# Mutating a helical minibinder against a bAvd-like protein

The starting design is a 63-residue minibinder with two helices joined by a loop. It lies against a helical face of a bAvd-like domain-containing protein from unclassified Elusimicrobiota.

Target: MLKDLVLFQKCYDLLKWLHGLLAKYPKSERFVLAQKTENAALELIEAVIVANAALEKTPALGRANLALEKLRVWVRLGFELRYASLRQYEHAARRLDELGRLLGGWQRRFAKSAAGKDSRSADGGTR

Starting binder: MMSAAELEKEDEREFMRRMKSKLRRILRRARRNGLISAVGVERWEKYFDRMEESYENDIRRLQ

Co-folded model of the target and the binder:
Amino acid sequence: MLKDLVLFQKCYDLLKWLHGLLAKYPKSERFVLAQKTENAALELIEAVIVANAALEKTPALGRANLALEKLRVWVRLGFELRYASLRQYEHAARRLDELGRLLGGWQRRFAKSAAGKDSRSADGGTR
Amino acid sequence: MMSAAELEKEDEREFMRRMKSKLRRILRRARRNGLISAVGVERWEKYFDRMEESYENDIRRLQ
């Protein structure tokens, strides 16, 4: 739970920061690009919450990775359309990279734990 | 009348209020779908409350 809480807190802090950025997007984008960006952040947060509590974490961790990739796309598009400055984009990209490393580390630790338990059954046909 | 800085703080509080509401809905959906337990919901709600409390304290200190 403690490592999940660190990841959750960083996701939440990024969403809070994005709120300030997205509020400055043109009004025409508030229900399009800004909403899509916020929704991807909320999808990431939901997936982290579910993965924390789930016995089988693989589906929720998969959804978290998808949401993170959506965030990368939407943030980059906001920069390419000049709604975010280079400095803002670089800040967001660094935060997203950090989240990706934390999420990837969690996935590897869970995969090793699950393989340690269940690779006995995958060890060779009857195993 | 509220200054520009005071209007920004009020908007941020409204955003945080909305996010707390969305997070609670996420918990209820996960509970309804059998993805987390009632105890898990309680633990997450307690964490969200502490997080909100910490945020309010930080705002006061930035006065």
């Amino acid at each position: 739970m403690l490592k999940d809480l660190v990841l959750f807190q960083k996701c939440y802090d990024l969403l809070k920061w994005l709120h300030g950025l997205l509020a400055k997007y043109p009004k025409s984008e508030r229900f399009v690009l800004a909403q899509k960006t916020e929704n991807a952040a909320l999808e990431l947060i939901e997936a982290v919450i579910v993965a924390n509590a789930a016995l089988e974490k693989t589906p929720a961790l998969g959804r978290a990775n998808l949401a993170l990739e959506k965030l990368r796309v939407w943030v980059r598009l906001g920069f390419e359309l000049r709604y975010a400055s280079l400095r803002q984009y670089e800040h967001a990209a660094r935060r997203l990279d950090e989240l990706g490393r934390l999420l990837g580390g969690w996935q590897r630790r869970f995969a090793k734990s699950a393989a340690g338990k269940d690779s006995r059954s995958a060890d060779g046909g009857t195993r | 009348m509220m200054s520009a800085a005071e209007l920004e703080k009020e908007d941020e509080r409204e955003f945080m209020r909305r996010m707390k509401s969305k997070l609670r809905r996420i918990l209820r959906r996960a509970r309804r779908n059998g993805l987390i337990s009632a105890v898990g919901v309680e633990r997450w709600e307690k964490y969200f409350d502490r997080m909100e409390e910490s945020y309010e304290n930080d705002i006061r200190r930035l006065q």

The binder's first helix runs from target His19 and Lys16, past Tyr12 and Leu42, to Glu46. Its loop rests on target Val50 and Ala53, and its second helix brings aromatic side chains onto target Leu5 and Phe8.

All structures and effects on binding here are computational predictions, not measurements. Each mutant is made from and compared with the parent sequence, the best design up to that point.

## The two helices and their connecting loop

M51E, in the second helix, weakens the modelled interaction. Met51 packs against target Phe8 and Tyr12, whereas glutamate finds no steady partner. A charged group is probably a poor substitute for a flexible, nonpolar chain beside these rings. Met51 stays.

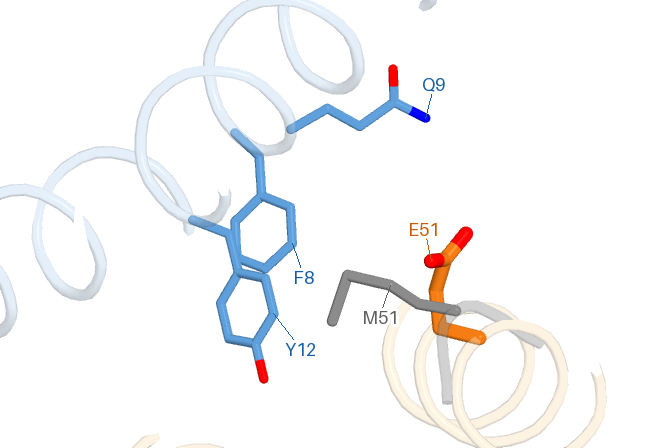
M51E beside target Phe8, Gln9 and Tyr12, with the old side chain gray, the new one orange and target residues blue. Dashes in these pictures mark polar contacts in a single prediction; the discussion ignores those that don't recur across predictions.

With K22R+L27M, both in the first helix, the modelled interface deteriorates sharply and the binder can no longer be placed with confidence. In the parent sequence, Lys22 lies against target Leu42 and Leu27 grazes target Ile49. These modest contacts do not explain so large a loss from conservative mutations, and the pair is dropped.

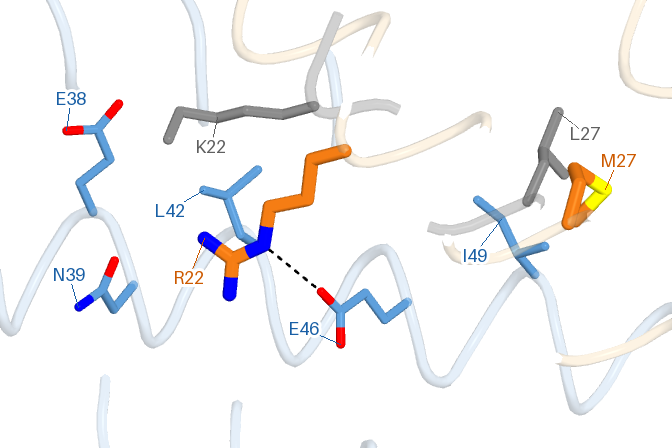
K22R+L27M with target Glu38, Asn39, Leu42, Glu46 and Ile49.

F15W+L35E+Y55E is predicted to strengthen binding. In the first helix, Trp15 keeps phenylalanine's packing on target Leu15, Lys16 and His19 and adds a hydrogen bond to His19. In the loop, Glu35 still touches target Val50 and gains a salt bridge to Arg63. In the second helix, Glu55 gives up tyrosine's contact with target Lys16. The new polar bonds may outweigh lost packing, although no single mutation can be credited. This mutant becomes the parent sequence.

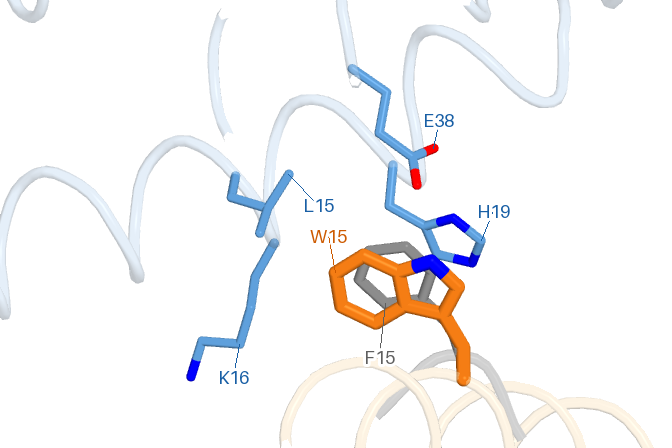
F15W with target Leu15, Lys16, His19 and Glu38.

The loop mutation I36L leaves predicted binding about the same. Isoleucine touches target Val50 and Ala53, while leucine keeps only Ala53, and binder Trp44 loses a hydrogen bond to target Asn52. Either aliphatic shape seems adequate here, and Ile36 is retained.

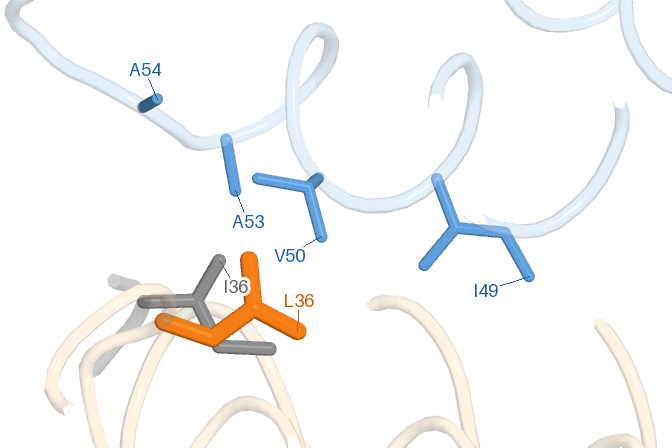
I36L with target Ile49, Val50, Ala53 and Ala54.

## The aromatic and aliphatic middle of the interface

For W15Y+K22W+W44N, the predicted effect is strongly negative, with no reliable binding pose. Trp44, in the second helix, normally spans target Leu5, Phe8, Ile49 and Asn52, a surface that asparagine is too small and polar to cover. That is a plausible cause, but the mutant also replaces the indole beside target His19 and puts a bulky ring at position 22, near target Leu42. None of these mutations is kept.

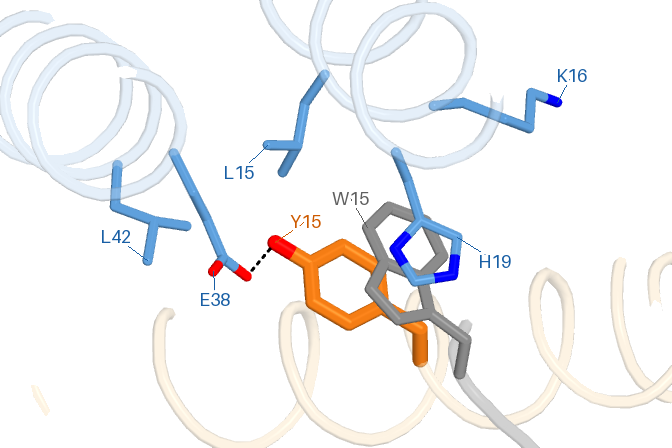
W15Y with target Leu15, Lys16, His19, Glu38 and Leu42.

M19A+L23A also makes the modelled interaction much weaker, leaving the binder's position uncertain. These neighbours on the first helix supply central packing, Met19 on target Leu15 and Leu42, and Leu23 on target Tyr12. Cutting both back to methyl groups probably hollows out the interface, so the longer side chains remain.

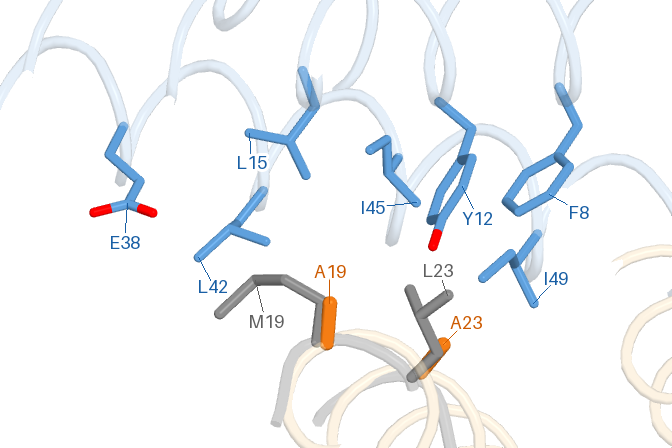
M19A+L23A with target Phe8, Tyr12, Leu15, Glu38, Leu42, Ile45 and Ile49.

Y47H+F48Y, in the second helix, is predicted to weaken binding substantially. Tyr47 packs on target Leu5 and Phe8 and hydrogen-bonds to Gln9, but the smaller histidine retains only Phe8. Tyr48 meets target Phe8 as phenylalanine does, though its hydroxyl may be costly to bury. Either change could contribute, and both are discarded.

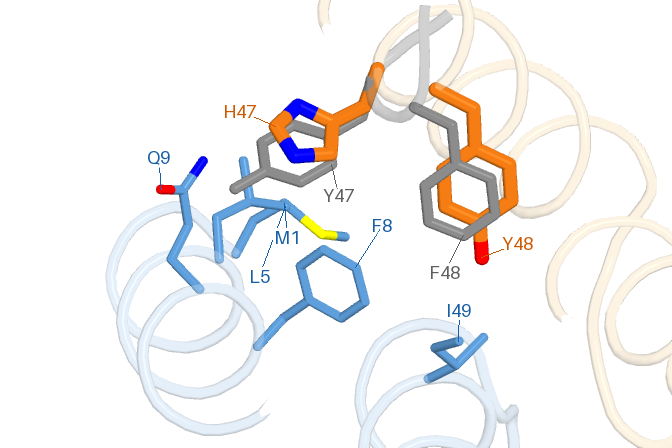
Y47H+F48Y with target Met1, Leu5, Phe8, Gln9 and Ile49.

The modelled interface deteriorates severely with L23I+Y47L+M51T, and no dependable pose emerges. The original residues together cover target Leu5, Phe8, Gln9 and Tyr12. The mutant removes a ring and its hydroxyl and introduces beta-branched residues, which branch close to the backbone, reach less far and are less comfortable in helices. Those costs may add up, and the parent sequence stands.

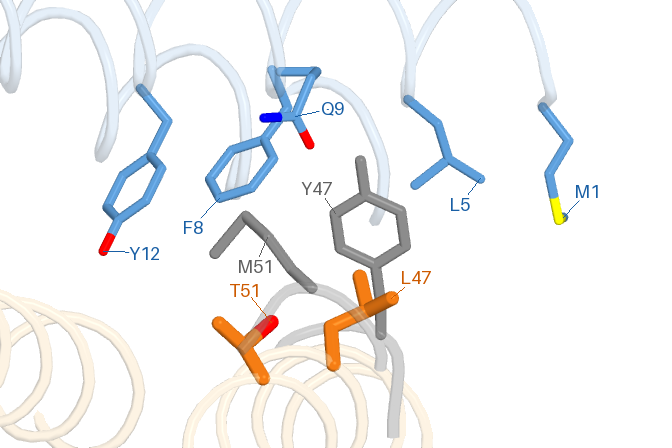
Y47L+M51T with target Met1, Leu5, Phe8, Gln9 and Tyr12.

W15F+E55F has an essentially neutral predicted effect. Phe15 loses the hydrogen bond to target His19 but keeps the packing and also reaches Tyr12. Phe55, like the glutamate it replaces, has no steady partner, while binder Glu12 gains a salt bridge to target Lys16. Aromatic packing at position 15 may therefore matter more than the hydrogen bond. Trp15 and Glu55 stay.

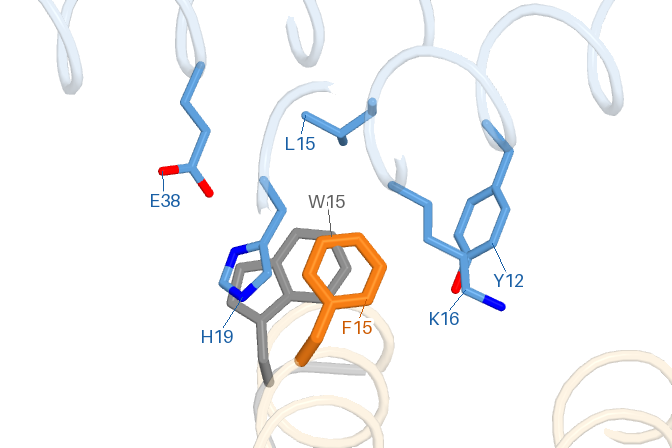
W15F with target Tyr12, Leu15, Lys16, His19 and Glu38.

With R29S+E35L+Y47A, the modelled interaction gets far weaker. Ser29 loses arginine's light contact with target Glu46, and Leu35 keeps target Val50 but cannot pair with Arg63. Ala47 only brushes target Leu5, abandoning Phe8 and Gln9. Since the starting design also has Leu35, losing the tyrosine ring is a likelier cause, though it is not isolated. The mutant is set aside.

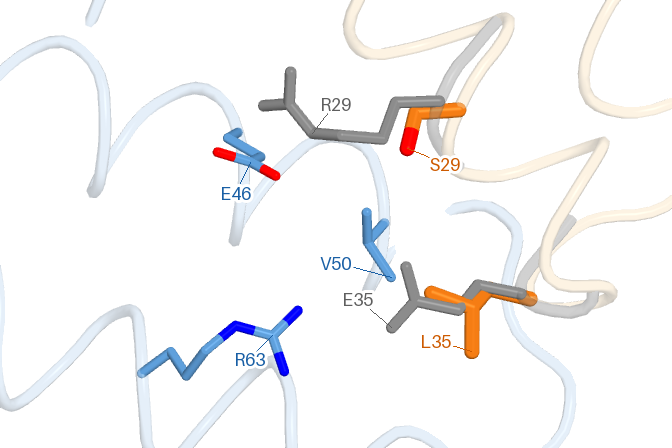
E35L+R29S with target Glu46, Val50 and Arg63.

L23V alone has a large negative predicted effect. Leucine packs on target Tyr12, whereas valine contacts Ile49 instead. Both are hydrophobic, so reach and branching appear to matter at this central position, consistent with the earlier mutants carrying Ala23 or Ile23. Leu23 is kept.

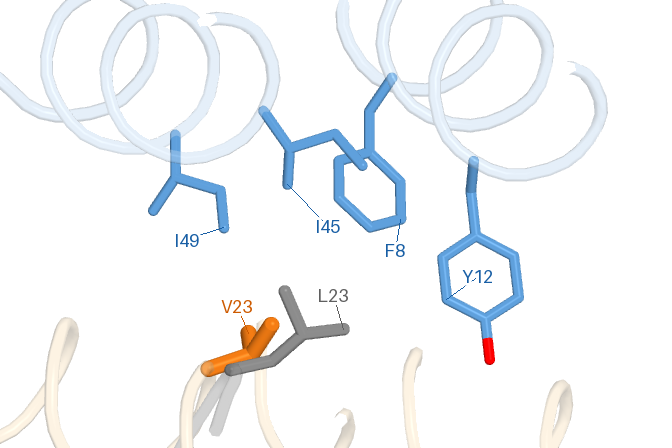
L23V with target Phe8, Tyr12, Ile45 and Ile49.

## Around target Lys16 and Glu46

E55L makes little difference to the modelled interface. Neither side chain holds a steady target contact, suggesting that this part of the second helix is permissive. Elsewhere, binder Glu12 pairs with target Lys16 and Trp15 reaches target Tyr12, while Trp44 loses its hydrogen bond. The parent sequence keeps Glu55.

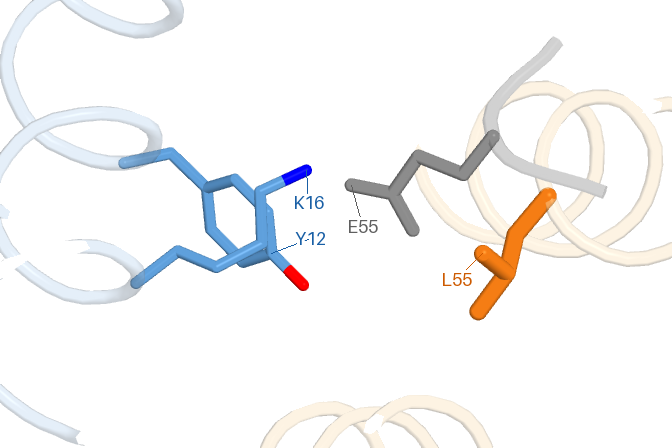
E55L with target Tyr12 and Lys16.

With E12L+A30L, at opposite ends of the first helix's binding face, the modelled interface improves. Leu12 packs against target Lys16, where glutamate has no steady contact. Ala30 only skims target Val50, but leucine reaches Glu46, Ile49 and Val50. Binder Lys20 also gains a hydrogen bond to target Tyr12, although Glu35 and Trp44 each give up a contact. Added nonpolar coverage probably explains the gain, and both mutations are carried forward.

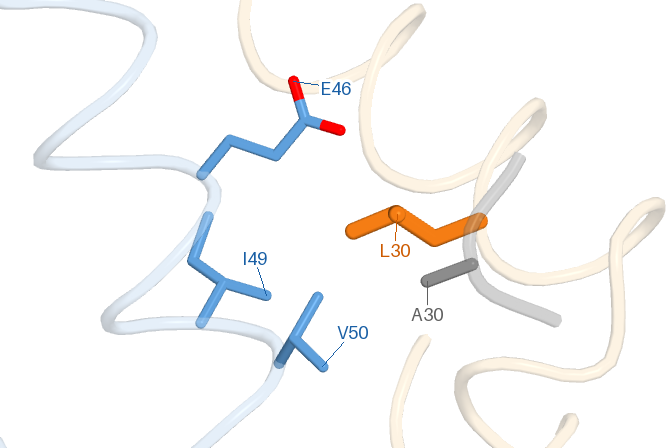
A30L with target Glu46, Ile49 and Val50.

E35F+Y47F is predicted to weaken binding. Phe35 packs on target Val50 and removes a negative charge near Glu46, but forfeits the salt bridge to Arg63. Phe47 preserves the packing on target Leu5 and Phe8 without the hydrogen bond to Gln9. The extra packing apparently does not repay the lost polar bonds, and neither mutation is adopted.

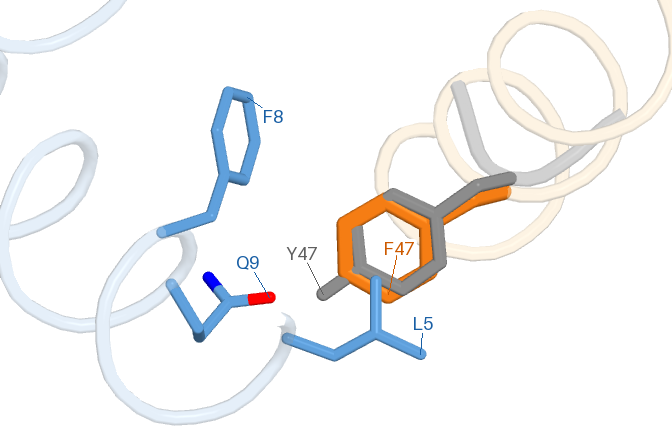
Y47F with target Leu5, Phe8 and Gln9.

Predicted binding holds roughly steady with L30H+E55V. His30 gives up target Ile49 but keeps Val50 and hydrogen-bonds to Glu46, while Val55, like glutamate, only grazes target Tyr12 and Lys16. Binder Asp58 gains a salt bridge to target Lys16, and Glu35 loses its own to Arg63, so that pairing seems replaceable. The exchanges appear to balance, and the parent sequence is unchanged.

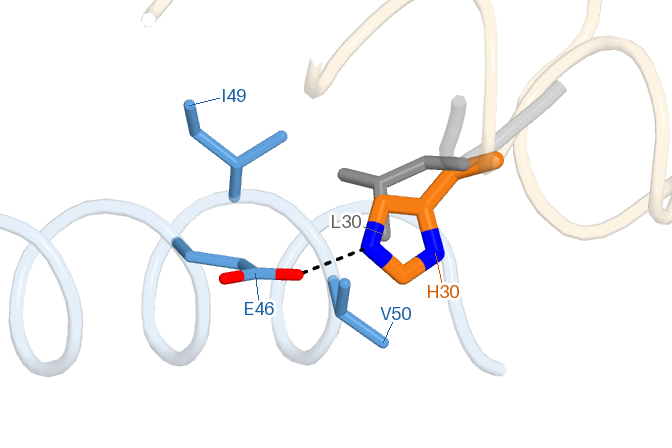
L30H with target Glu46, Ile49 and Val50.

M16A, in the first helix, makes the modelled interaction stronger. Methionine packs on target Lys16, whereas alanine only just touches Tyr12, and binder Lys20 loses its packing on Tyr12 too. The contacts do not explain the improvement, though alanine may relieve crowding or favor the helix. Ala16 enters the parent sequence.

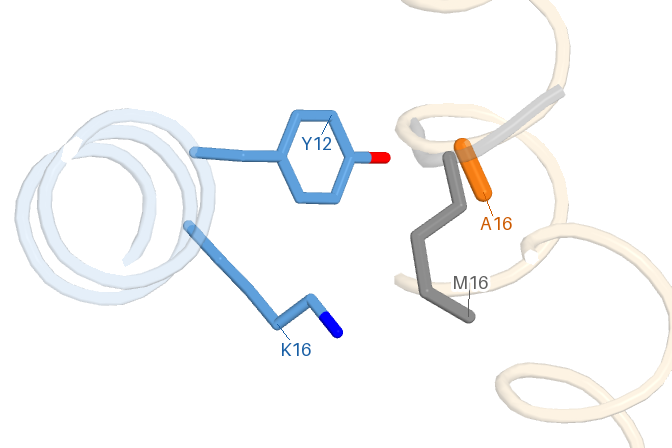
M16A with target Tyr12 and Lys16.

For R29N+L30F, the modelled interface deteriorates greatly. Neutral, shorter Asn29 cannot maintain arginine's salt bridge to target Glu46. Phe30 packs on target Ile49 and Val50 but also loses Glu46. Further along the helix, Leu27 leaves target Ile49 and Lys22 loses a salt bridge to target Glu38. The lost charge, the larger ring or both may unseat this stretch, so Arg29 and Leu30 remain.

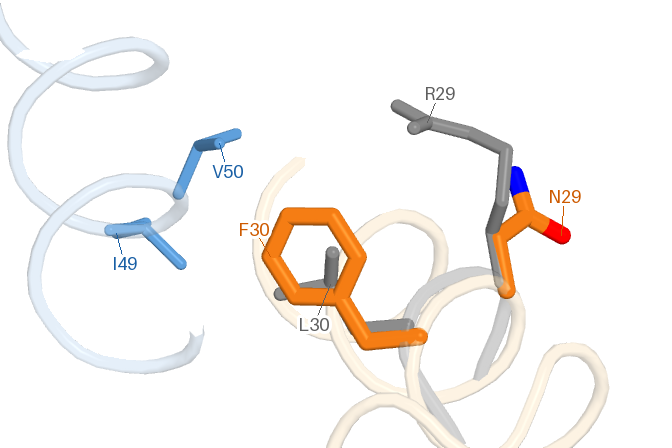
L30F+R29N with target Ile49 and Val50, the old binder laid onto the new pose.

I26M leaves the modelled interaction about as strong as before. Either side chain packs from the first helix against target Glu46, and in the mutant Glu35 regains contact with target Val50. This position seems to accept different nonpolar shapes, and Ile26 is retained.

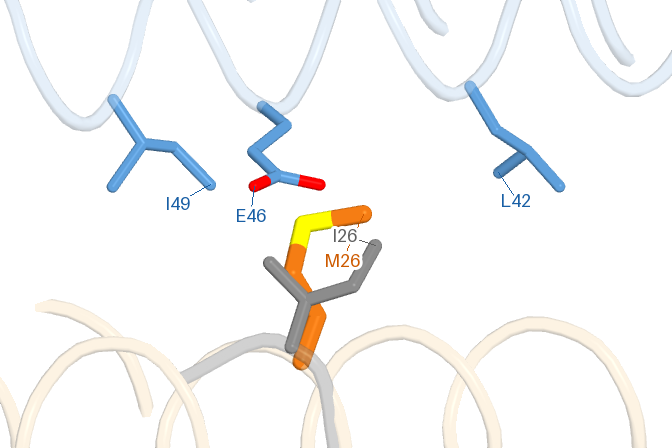
I26M with target Leu42, Glu46 and Ile49.

## What this target wants from a binder

The best design carries E12L+F15W+M16A+A30L+L35E+Y55E. Its interface is confidently modelled, and it is predicted to bind much more strongly than the starting design.

Final binder: MMSAAELEKEDLREWARRMKSKLRRILRRLRRNGEISAVGVERWEKYFDRMEESEENDIRRLQ

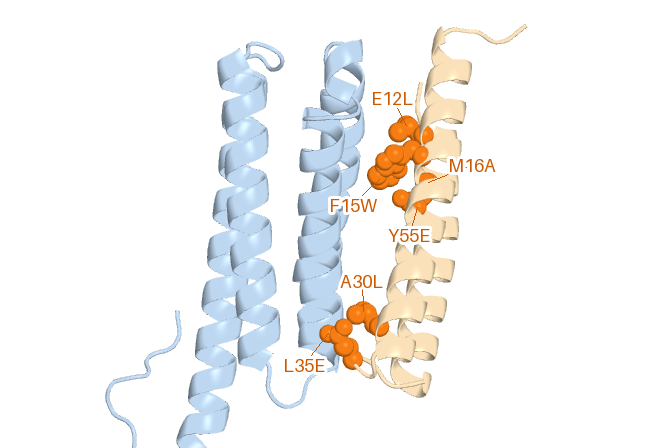
The whole final complex, with the target pale blue, the binder pale orange and side chains that differ from the start as orange spheres.

The predictions favor large nonpolar side chains over target Leu5, Phe8, Tyr12, Leu15 and Ile49, supplied by binder Met19, Leu23, Trp44, Tyr47, Phe48 and Met51. Single mutants support Leu23 and Met51 directly, while evidence for the others comes from contacts and combined mutations. Every mutant lacking Tyr47, whose hydroxyl reaches target Gln9, has weaker predicted binding.

Around this core, the predictions favor an aromatic ring at binder position 15 against target His19, alanine over methionine at 16, and a medium-sized residue at 30 beside target Val50. Complementary charges line the edges: binder Arg18 and Lys22 meet target Glu38, Arg29 meets target Glu46, and Glu35 meets target Arg63. Positions 26 and 36 tolerate the similar nonpolar residues tried. Position 55 accepts varied chemistry, even though Glu55 contacts target Tyr12 and Lys16 in the final model.

The changes to avoid, on these predictions, are shrinking the central side chains, placing a beta-branched residue at 23 or a negative charge at 51, and removing the charge at 29 while adding bulk at 30.